Side-chain replacements in a minibinder against a cupin domain

The target is a cupin type-2 domain-containing protein from Pseudomonadota, and the starting design is a 70-residue minibinder with three helices.

Target sequence: MSPEKPHYPPIRRVVTGHTKDKVAKAILDGPATNEKYPGPGTVSTLIWSTDEMPADISVGDQFEDMGARILGSPPPPNGTRFAVIDFPPGNSAVMHRTETVDYVIVLSGEIEMDMDDSTVKLKAGDVMVQRGTNHAWVNRGSERARVAFVLVDAKPLGIGHAISRGVSASEPAAPR

Starting design: SSFDELMKALNEFLKAIEESGDDDSDFREDFKDFLKSWFAANSDDDDDDDGDMSDDEIDQLMNELEAMFI

Modelled complex:
Amino acid sequence: MSPEKPHYPPIRRVVTGHTKDKVAKAILDGPATNEKYPGPGTVSTLIWSTDEMPADISVGDQFEDMGARILGSPPPPNGTRFAVIDFPPGNSAVMHRTETVDYVIVLSGEIEMDMDDSTVKLKAGDVMVQRGTNHAWVNRGSERARVAFVLVDAKPLGIGHAISRGVSASEPAAPR
Amino acid sequence: SSFDELMKALNEFLKAIEESGDDDSDFREDFKDFLKSWFAANSDDDDDDDGDMSDDEIDQLMNELEAMFI
Repeated sequence: MSPEKPHYPPIRRVVTGHTKDKVAKAILDGPATNEKYPGPGTVSTLIWSTDEMPADISVGDQFEDMGARILGSPPPPNGTRFAVIDFPPGNSAVMHRTETVDYVIVLSGEIEMDMDDSTVKLKAGDVMVQRGTNHAWVNRGSERARVAFVLVDAKPLGIGHAISRGVSASEPAAPR
Repeated sequence: SSFDELMKALNEFLKAIEESGDDDSDFREDFKDFLKSWFAANSDDDDDDDGDMSDDEIDQLMNELEAMFI
């Protein structure tokens, strides 16, 4: 009954930083490997995250790979989540919302975003800013869609319920 | 399929959470309780078998499923 893991084209992940000697360089360059499989044919690949604002970009040869974290919900409090998701035709979807501003970039294929009373259709090269709206991502086409998402933690709206903010699974969101 | 049944139940769970109108600082705990309850009700294994999902297995599944909440 477990779905098979699909084999899609790899995502090259490049992360830059400064060495302790203050030399700018690529400190990671290779295939992104932090994959999750939330439903048949759907692959979510975490690229990076941050858990404070302003983000930690400290120099040094030793750093945490913030793209290797296991996030329990969208971004950490006061942070961001950068992910690339592959949506197969007919993907499983549920209506939900997060208290985030989302920057969305369609990298290949076509995808639709259902909201309460309308649907937005997007194709490769289109961009979207989602401001915490109730939605579902649905691929109603015949080809796989690949979409990049950057979620930025946002203030609560005070309407209904949203999926909890992402942290390491044991920490609640801190007030600002 | 069992996954389709889980998705139907998850949709109902999310709708109930939304319709409650309360601030839900406990979403992750409620989601974990939902998954535990669902798998307990839909297990076909005996109690003396390790076919029941452990807390660690539920946590791992929860982390996988939460990737759809984007």

All structures and binding outcomes described here come from computation, not from experiments. Residues belong to the binder unless they are marked as the target's.

The starting design lies mostly against target loops. In helix 1, F3 packs on target G39, P40 and S92, M7 on target S92, and L14 on target V94. The following loop meets target H161 through the backbone of D22, and target I163 and S164 through F27. Helix 3 runs past target K36 to P38, I70 and G72. Beyond it, F69 rests on target V94, H96 and I163. The binder's terminal I70 reaches the strands, packing on target I85, F149 and L151 while its backbone hydrogen-bonds to target H96, H135 and W137.

Each variant is made from the parent, meaning the best design so far, and is compared with it.

1. For binding to the target, E64N is predicted to be neutral. In helix 3, E64 packs on target K36 and hydrogen-bonds to the backbone of target Y37. The shorter, uncharged asparagine keeps that bond and packs on target Y37 instead, while M68 gains contact with target V94. The hydrogen bond may therefore matter more here than the negative charge. The starting design remains the parent.

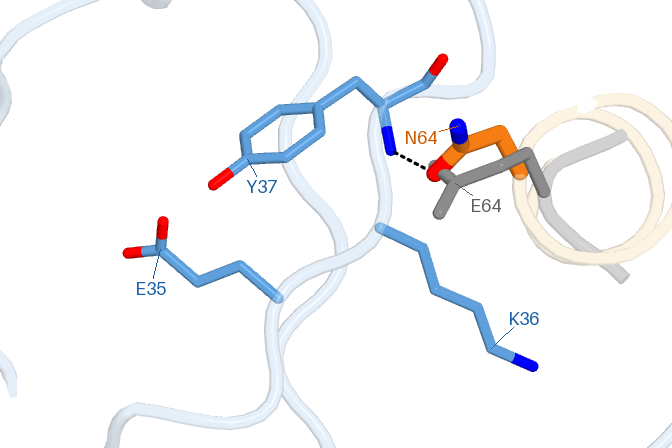
E64N beside target E35, K36 and Y37, with the old side chain in gray, the new one in orange and the target's residues in blue. These views use one predicted model apiece and draw its polar contacts as dashes; only those that persist from model to model count as bonds in the text.

2. E18Y/F69S is flagged for a large predicted loss of affinity. The variant has no reliable modelled placement on the target, so only the old contacts can guide us. E18, in helix 1, merely grazes target N134, G160 and H161, whereas F69 packs against target V94, H96 and I163. A small, polar serine would leave much of that surface uncovered, which is a plausible cause, although a bulky tyrosine at 18 could also contribute. Neither replacement is kept.

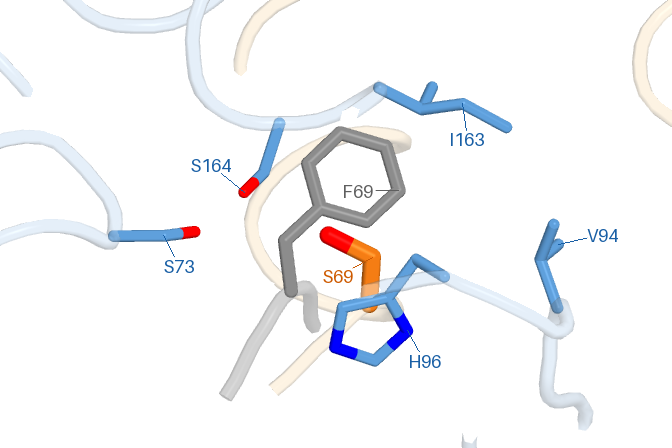
F69S with target S73, V94, H96, I163 and S164.

3. The binder bearing I70V is predicted to hold the target better than the parent does. Valine is one methylene group smaller than isoleucine, yet it keeps the packing on target I85, F149 and L151 and the backbone bonds to target H96, H135 and W137. Elsewhere, N11 gains hydrogen bonds to the backbone of target A93 and M95, M68 meets target V94, and N63 loses its backbone bond to target K36. Perhaps the smaller hydrophobic group fits the pocket more easily and lets the rest of the binder settle. This variant becomes the parent.

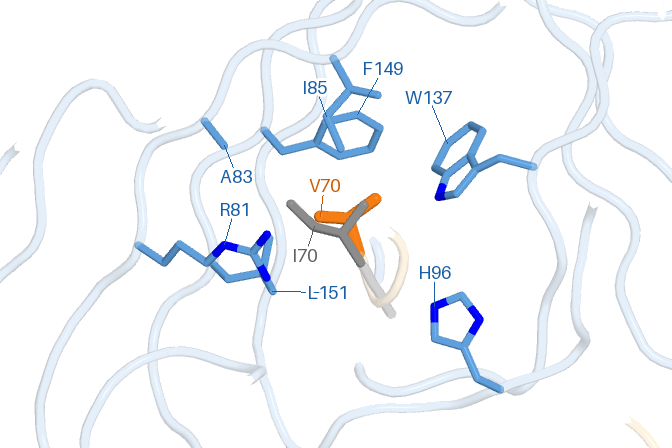
I70V among target residues including I85, H96, W137, F149 and L151.

4. Here D23E/M68Q lowers predicted binding. Loop residue D23 only brushes target H161, and glutamate finds no lasting contact. At the end of helix 3, M68 packs on target P38 and V94, but glutamine retains only the proline. A new backbone bond from A67 to target S44 does not make up the difference. Putting a polar amide against a nonpolar patch is the likelier cost, though the replacements are not tested separately. The parent is unchanged.

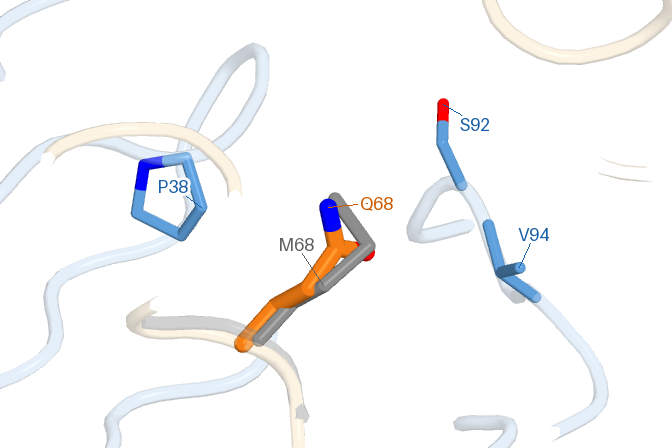
M68Q near target P38, S92 and V94.

5. I17Y/E18D is expected to benefit binding. Both positions lie late in helix 1. Tyrosine packs on target H161, as isoleucine did, now offering an aromatic ring to the histidine. Where E18 hardly reached the target, D18 forms a salt bridge with target R97 and bonds to the backbone of target H161 through both its side chain and its main chain. A backbone bond to that histidine also shifts from D22 to G21. The shorter acid seems to place its charge more usefully, but the gain belongs to the pair, and both replacements are carried forward.

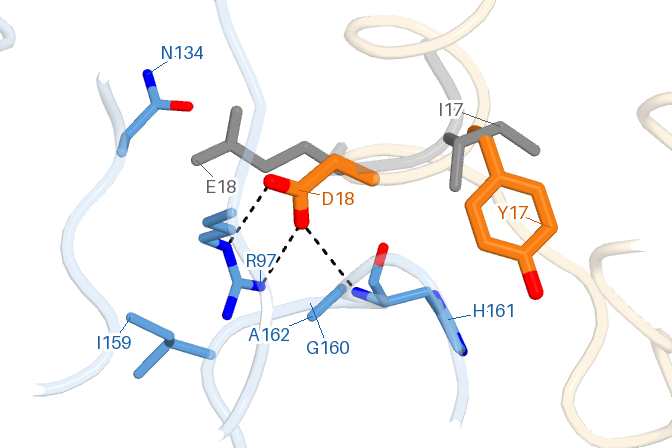
I17Y/E18D with target R97, N134 and the loop from I159 to A162.

6. S25A is flagged as unlikely to change predicted affinity. This loop serine has no stable contact with the target, and alanine only skims target H161. The backbone bond from G21 to that histidine gives way to bonds from S20 and D22, and D4 gains a hydrogen bond to target S92. These rearrangements bring no net benefit, suggesting that the loop has several comparable ways to meet the histidine. The parent keeps S25.

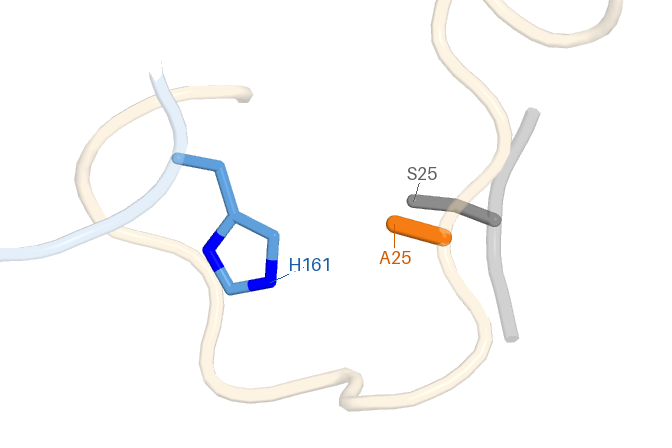
S25A next to target H161.

7. The binder bearing R28E/A67E is predicted to bind less well than the parent. Position 28, in helix 2, trades a faint contact with target G72 for one with target S164. In helix 3, A67 packs on target K36 and P38 and bonds through its backbone to target R81. Glutamate there forms salt bridges with target K36 and R81 and a hydrogen bond to target S44, and S20, S25 and N63 also gain hydrogen bonds. However, the backbone bond at 67 is lost, as are the bond from G21 to target H161 and the packing of V70 on target L151. The larger side chain may disturb the seating of the terminus, or the charge reversal at 28 may be costly. Either way, added salt bridges do not guarantee a better design, and the pair is dropped.

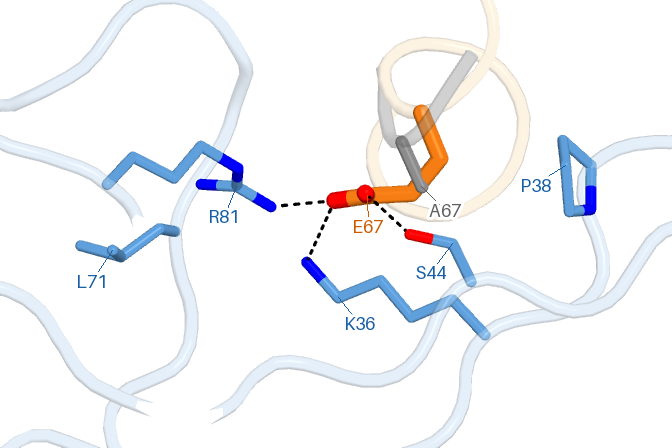
A67E among target K36, P38, S44, L71 and R81.

8. Here N11Y/L14Y sharply lowers predicted binding, and no dependable bound arrangement emerges. In the parent, N11 packs on target V94 and hydrogen-bonds to the backbone of target M95, while L14 packs on target V94 and I163. The two sit about a turn apart on the same face of helix 1. A pair of tyrosines probably crowds this close approach and removes a well-placed amide, although the blame cannot be divided between them. Both are discarded.

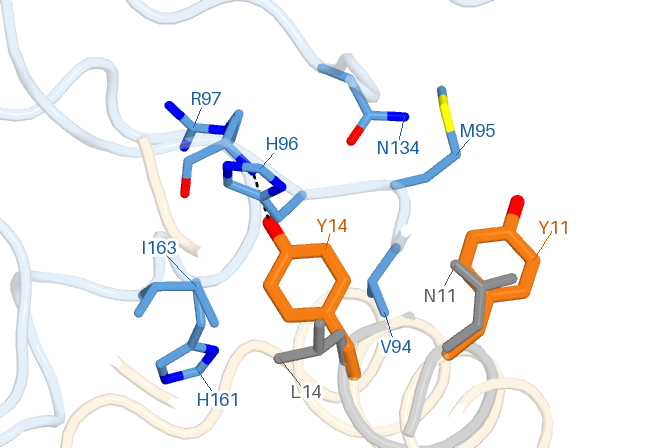
N11Y/L14Y facing target V94 to R97, H161 and I163.

9. For binding to the target, M7A/L10M is computed to be beneficial. In helix 1, M7 packs on target S92, whereas alanine only lightly touches target S92 and V94. Methionine at 10 keeps leucine's packing on target V94. D4 gains a hydrogen bond to target S92, and D22 a backbone bond to target H161. Less bulk at 7 and a more flexible chain at 10 may help the helix sit against the target. The new bonds are an incomplete explanation, since both also appeared with S25A without a gain. The pair joins the parent.

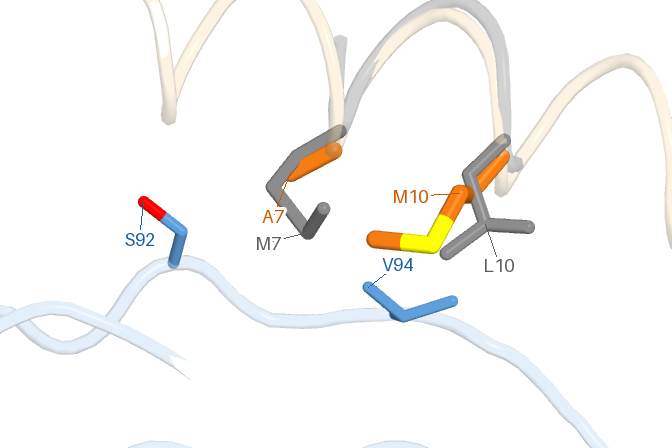
M7A/L10M beside target S92 and V94.

10. L14V is flagged as leaving predicted affinity about the same. In this parent, L14 packs on target I163, while the shorter valine packs on target H96. Helix 3 also trades contacts: N63 leaves target I70 and gains a backbone bond to target K36, and A67 picks up target P38. Position 14 appears to accept either of these aliphatic side chains. Leucine stays.

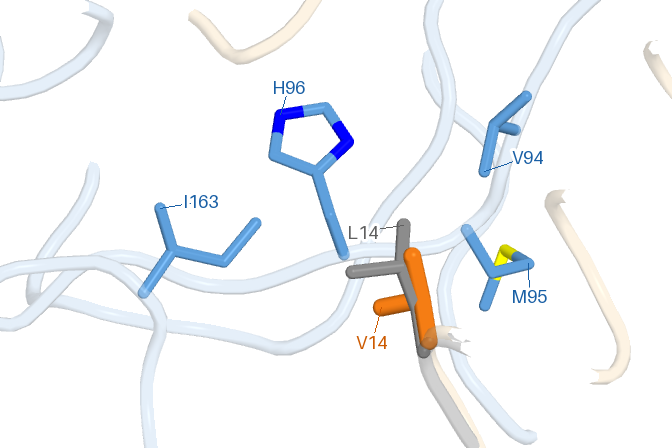
L14V with target V94, M95, H96 and I163.

11. The binder bearing S25A/E64Q is expected to bind about as well as the parent. Alanine packs on target H161, where serine had no regular partner, and glutamine preserves glutamate's packing on target K36 and its bond to the backbone of target Y37. F69 loses contact with target V94. The small changes may offset one another, or each may matter little. The parent is retained.

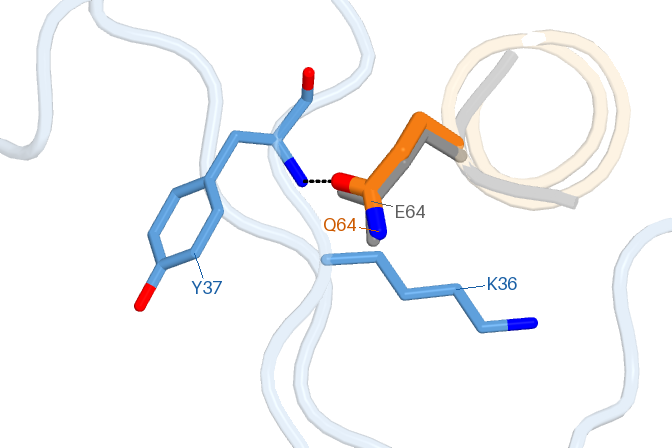
E64Q, from the S25A/E64Q variant, beside target K36 and Y37.

12. Here E64Q alone keeps predicted binding steady. Glutamine again reproduces the contacts with target K36 and Y37, while A67 gains target P38 and F69 loses target V94. Together with E64N, this suggests that an amide serves as well as an acid at 64, despite the neighbouring target lysine. The replacement is not adopted.

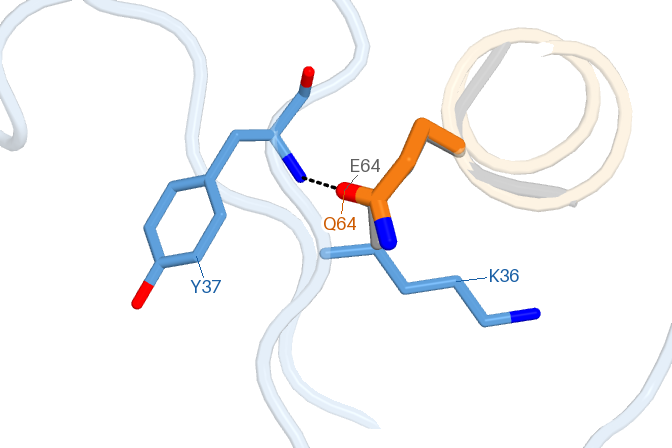
E64Q with target K36 and Y37.

13. A41E is predicted to be neutral for binding. Neither alanine nor glutamate at this helix 2 position makes a persistent contact with the target. An added charge away from the interface seems to have little to act on, and the parent keeps alanine.

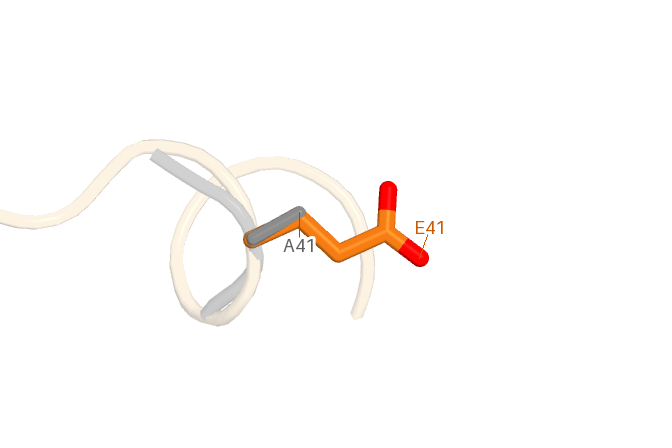
A41E, with no target residue close enough to be drawn.

14. S25A, now alone on the current parent, is flagged as having no predicted effect on affinity. Alanine packs on target H161, which serine does not, and the other contacts are unchanged. A methyl group at the edge of the interface probably covers too little surface to count. Serine remains.

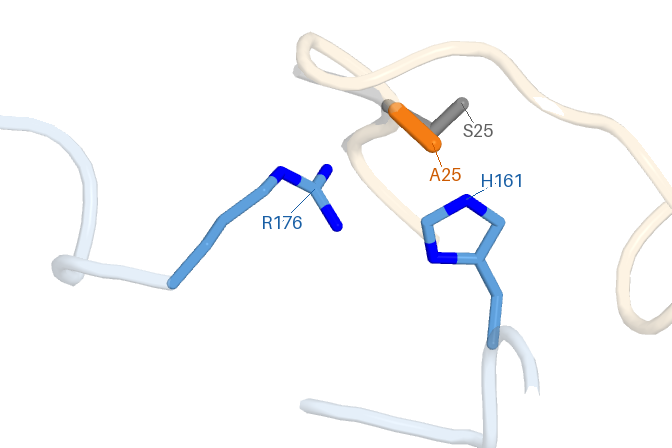
S25A near target H161 and R176.

15. The binder bearing L14V/S25A matches the parent in predicted binding. Position 14 again moves from target I163 to target H96, and A25 packs on target H161. A67 gains target P38 but loses its backbone bond to target R81, and N63 leaves target I70. Two individually neutral replacements do not add up to a gain here, so neither is kept.

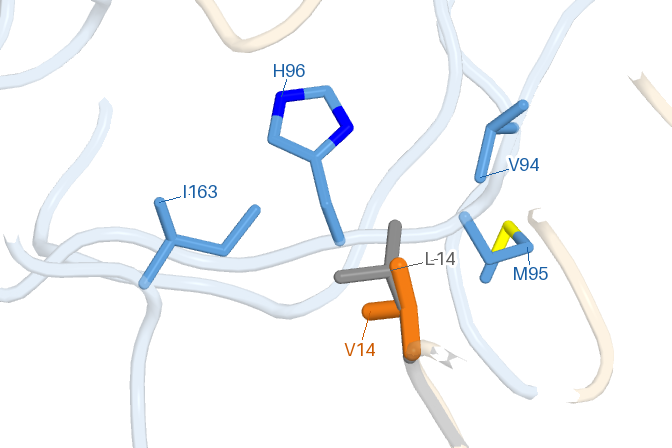
L14V, from the L14V/S25A variant, with target V94, M95, H96 and I163.

16. Here L14V/E64Q leaves computed binding level. V14 packs on target V94 and H96 in place of target I163. Q64 keeps glutamate's contacts and adds packing on target Y37. N63 swaps its packing on target I70 for a backbone bond to target K36, while A67 swaps its bond to target R81 for packing on target P38. The interface seems to redistribute its contacts without strengthening, and the parent stands.

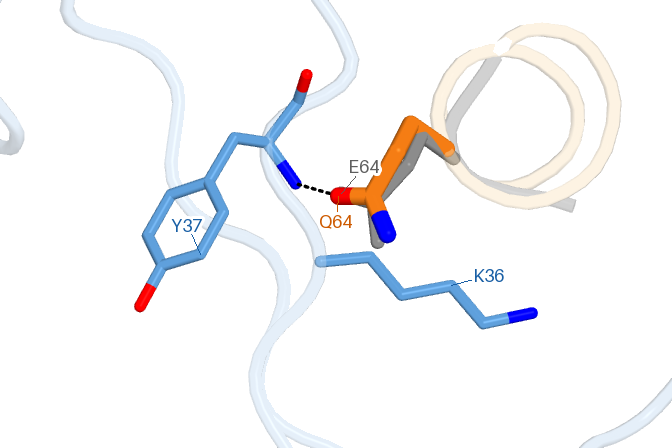
E64Q, from the L14V/E64Q variant, against target K36 and Y37.

17. For binding to the target, S43P/E64Q is modelled as neutral. Position 43 lies in the loop after helix 2 and has no settled target contact as serine or proline, so stiffening the backbone there appears to be tolerated. Q64 again holds target K36 and Y37. R28 gains packing on target G166 and A67 on target P38, while N63 loses target I70. The pair is not carried forward.

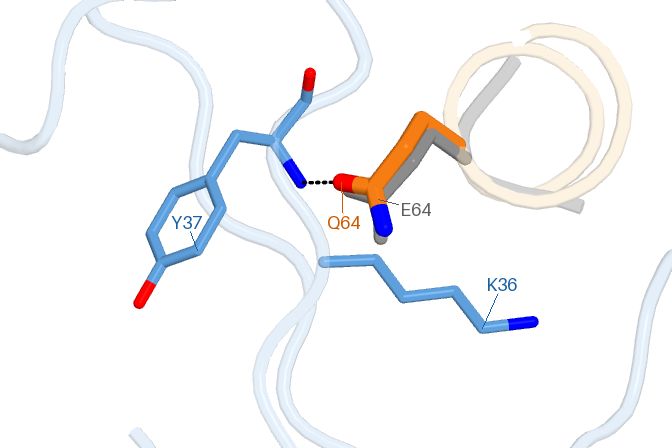
E64Q, from the S43P/E64Q variant, next to target K36 and Y37.

18. D18T/D49W is flagged for a predicted loss of affinity. Threonine keeps aspartate's hydrogen bonds to the backbone of target H161 but, being uncharged, gives up the salt bridge with target R97. In the long acidic loop, tryptophan packs on target M1 where D49 had no steady partner, and S25 gains a hydrogen bond to target H161. The missing salt bridge is the most natural explanation, though a large hydrophobic group in that loop may carry its own cost. The parent is kept.

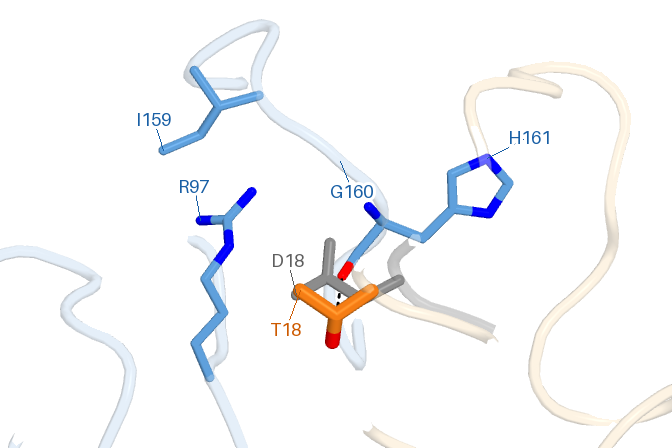
D18T with target R97, I159, G160 and H161.

The best design overall is the one from variant 9, which carries M7A/L10M/I17Y/E18D/I70V. It is predicted to bind far better than the starting design, and its interface is modelled with confidence.

Final design: SSFDELAKAMNEFLKAYDESGDDDSDFREDFKDFLKSWFAANSDDDDDDDGDMSDDEIDQLMNELEAMFV

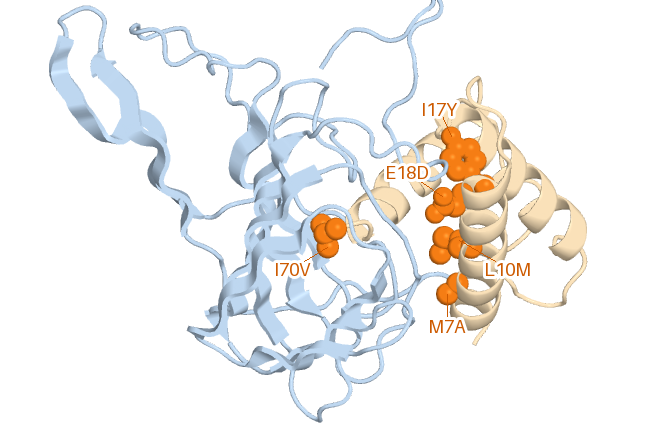
The final complex, with the target in pale blue, the binder in pale orange and the side chains that differ from the start as orange spheres.

For this target, the predictions favor a compact hydrophobic terminus at 70, valine over isoleucine, packed on target I85, F149 and L151 with its backbone bonded to target H96, H135 and W137. Next to it, they favor keeping aromatic F69 and nonpolar M68 around target V94, and a small residue at 67. Position 64 bonds to the backbone of target Y37 and does equally well as glutamate, glutamine or asparagine.

Along helix 1, the favored arrangement has F3 on target P38 to P40, a small residue at 7 paired with methionine at 10, asparagine at 11 bonding to the target backbone, and leucine or valine at 14. Tyrosine at 17 and aspartate at 18 together engage target H161 and R97, with F27 resting on target I163 and S164. The replacements tried at 25, 41 and 43 make little predicted difference.

The changes to avoid are tyrosines at 11 and 14, polar residues at 68 or 69, glutamate at 67, and loss of the acid at 18. Each warning comes from a paired replacement, so it is firmer for the combination tried than for any one position.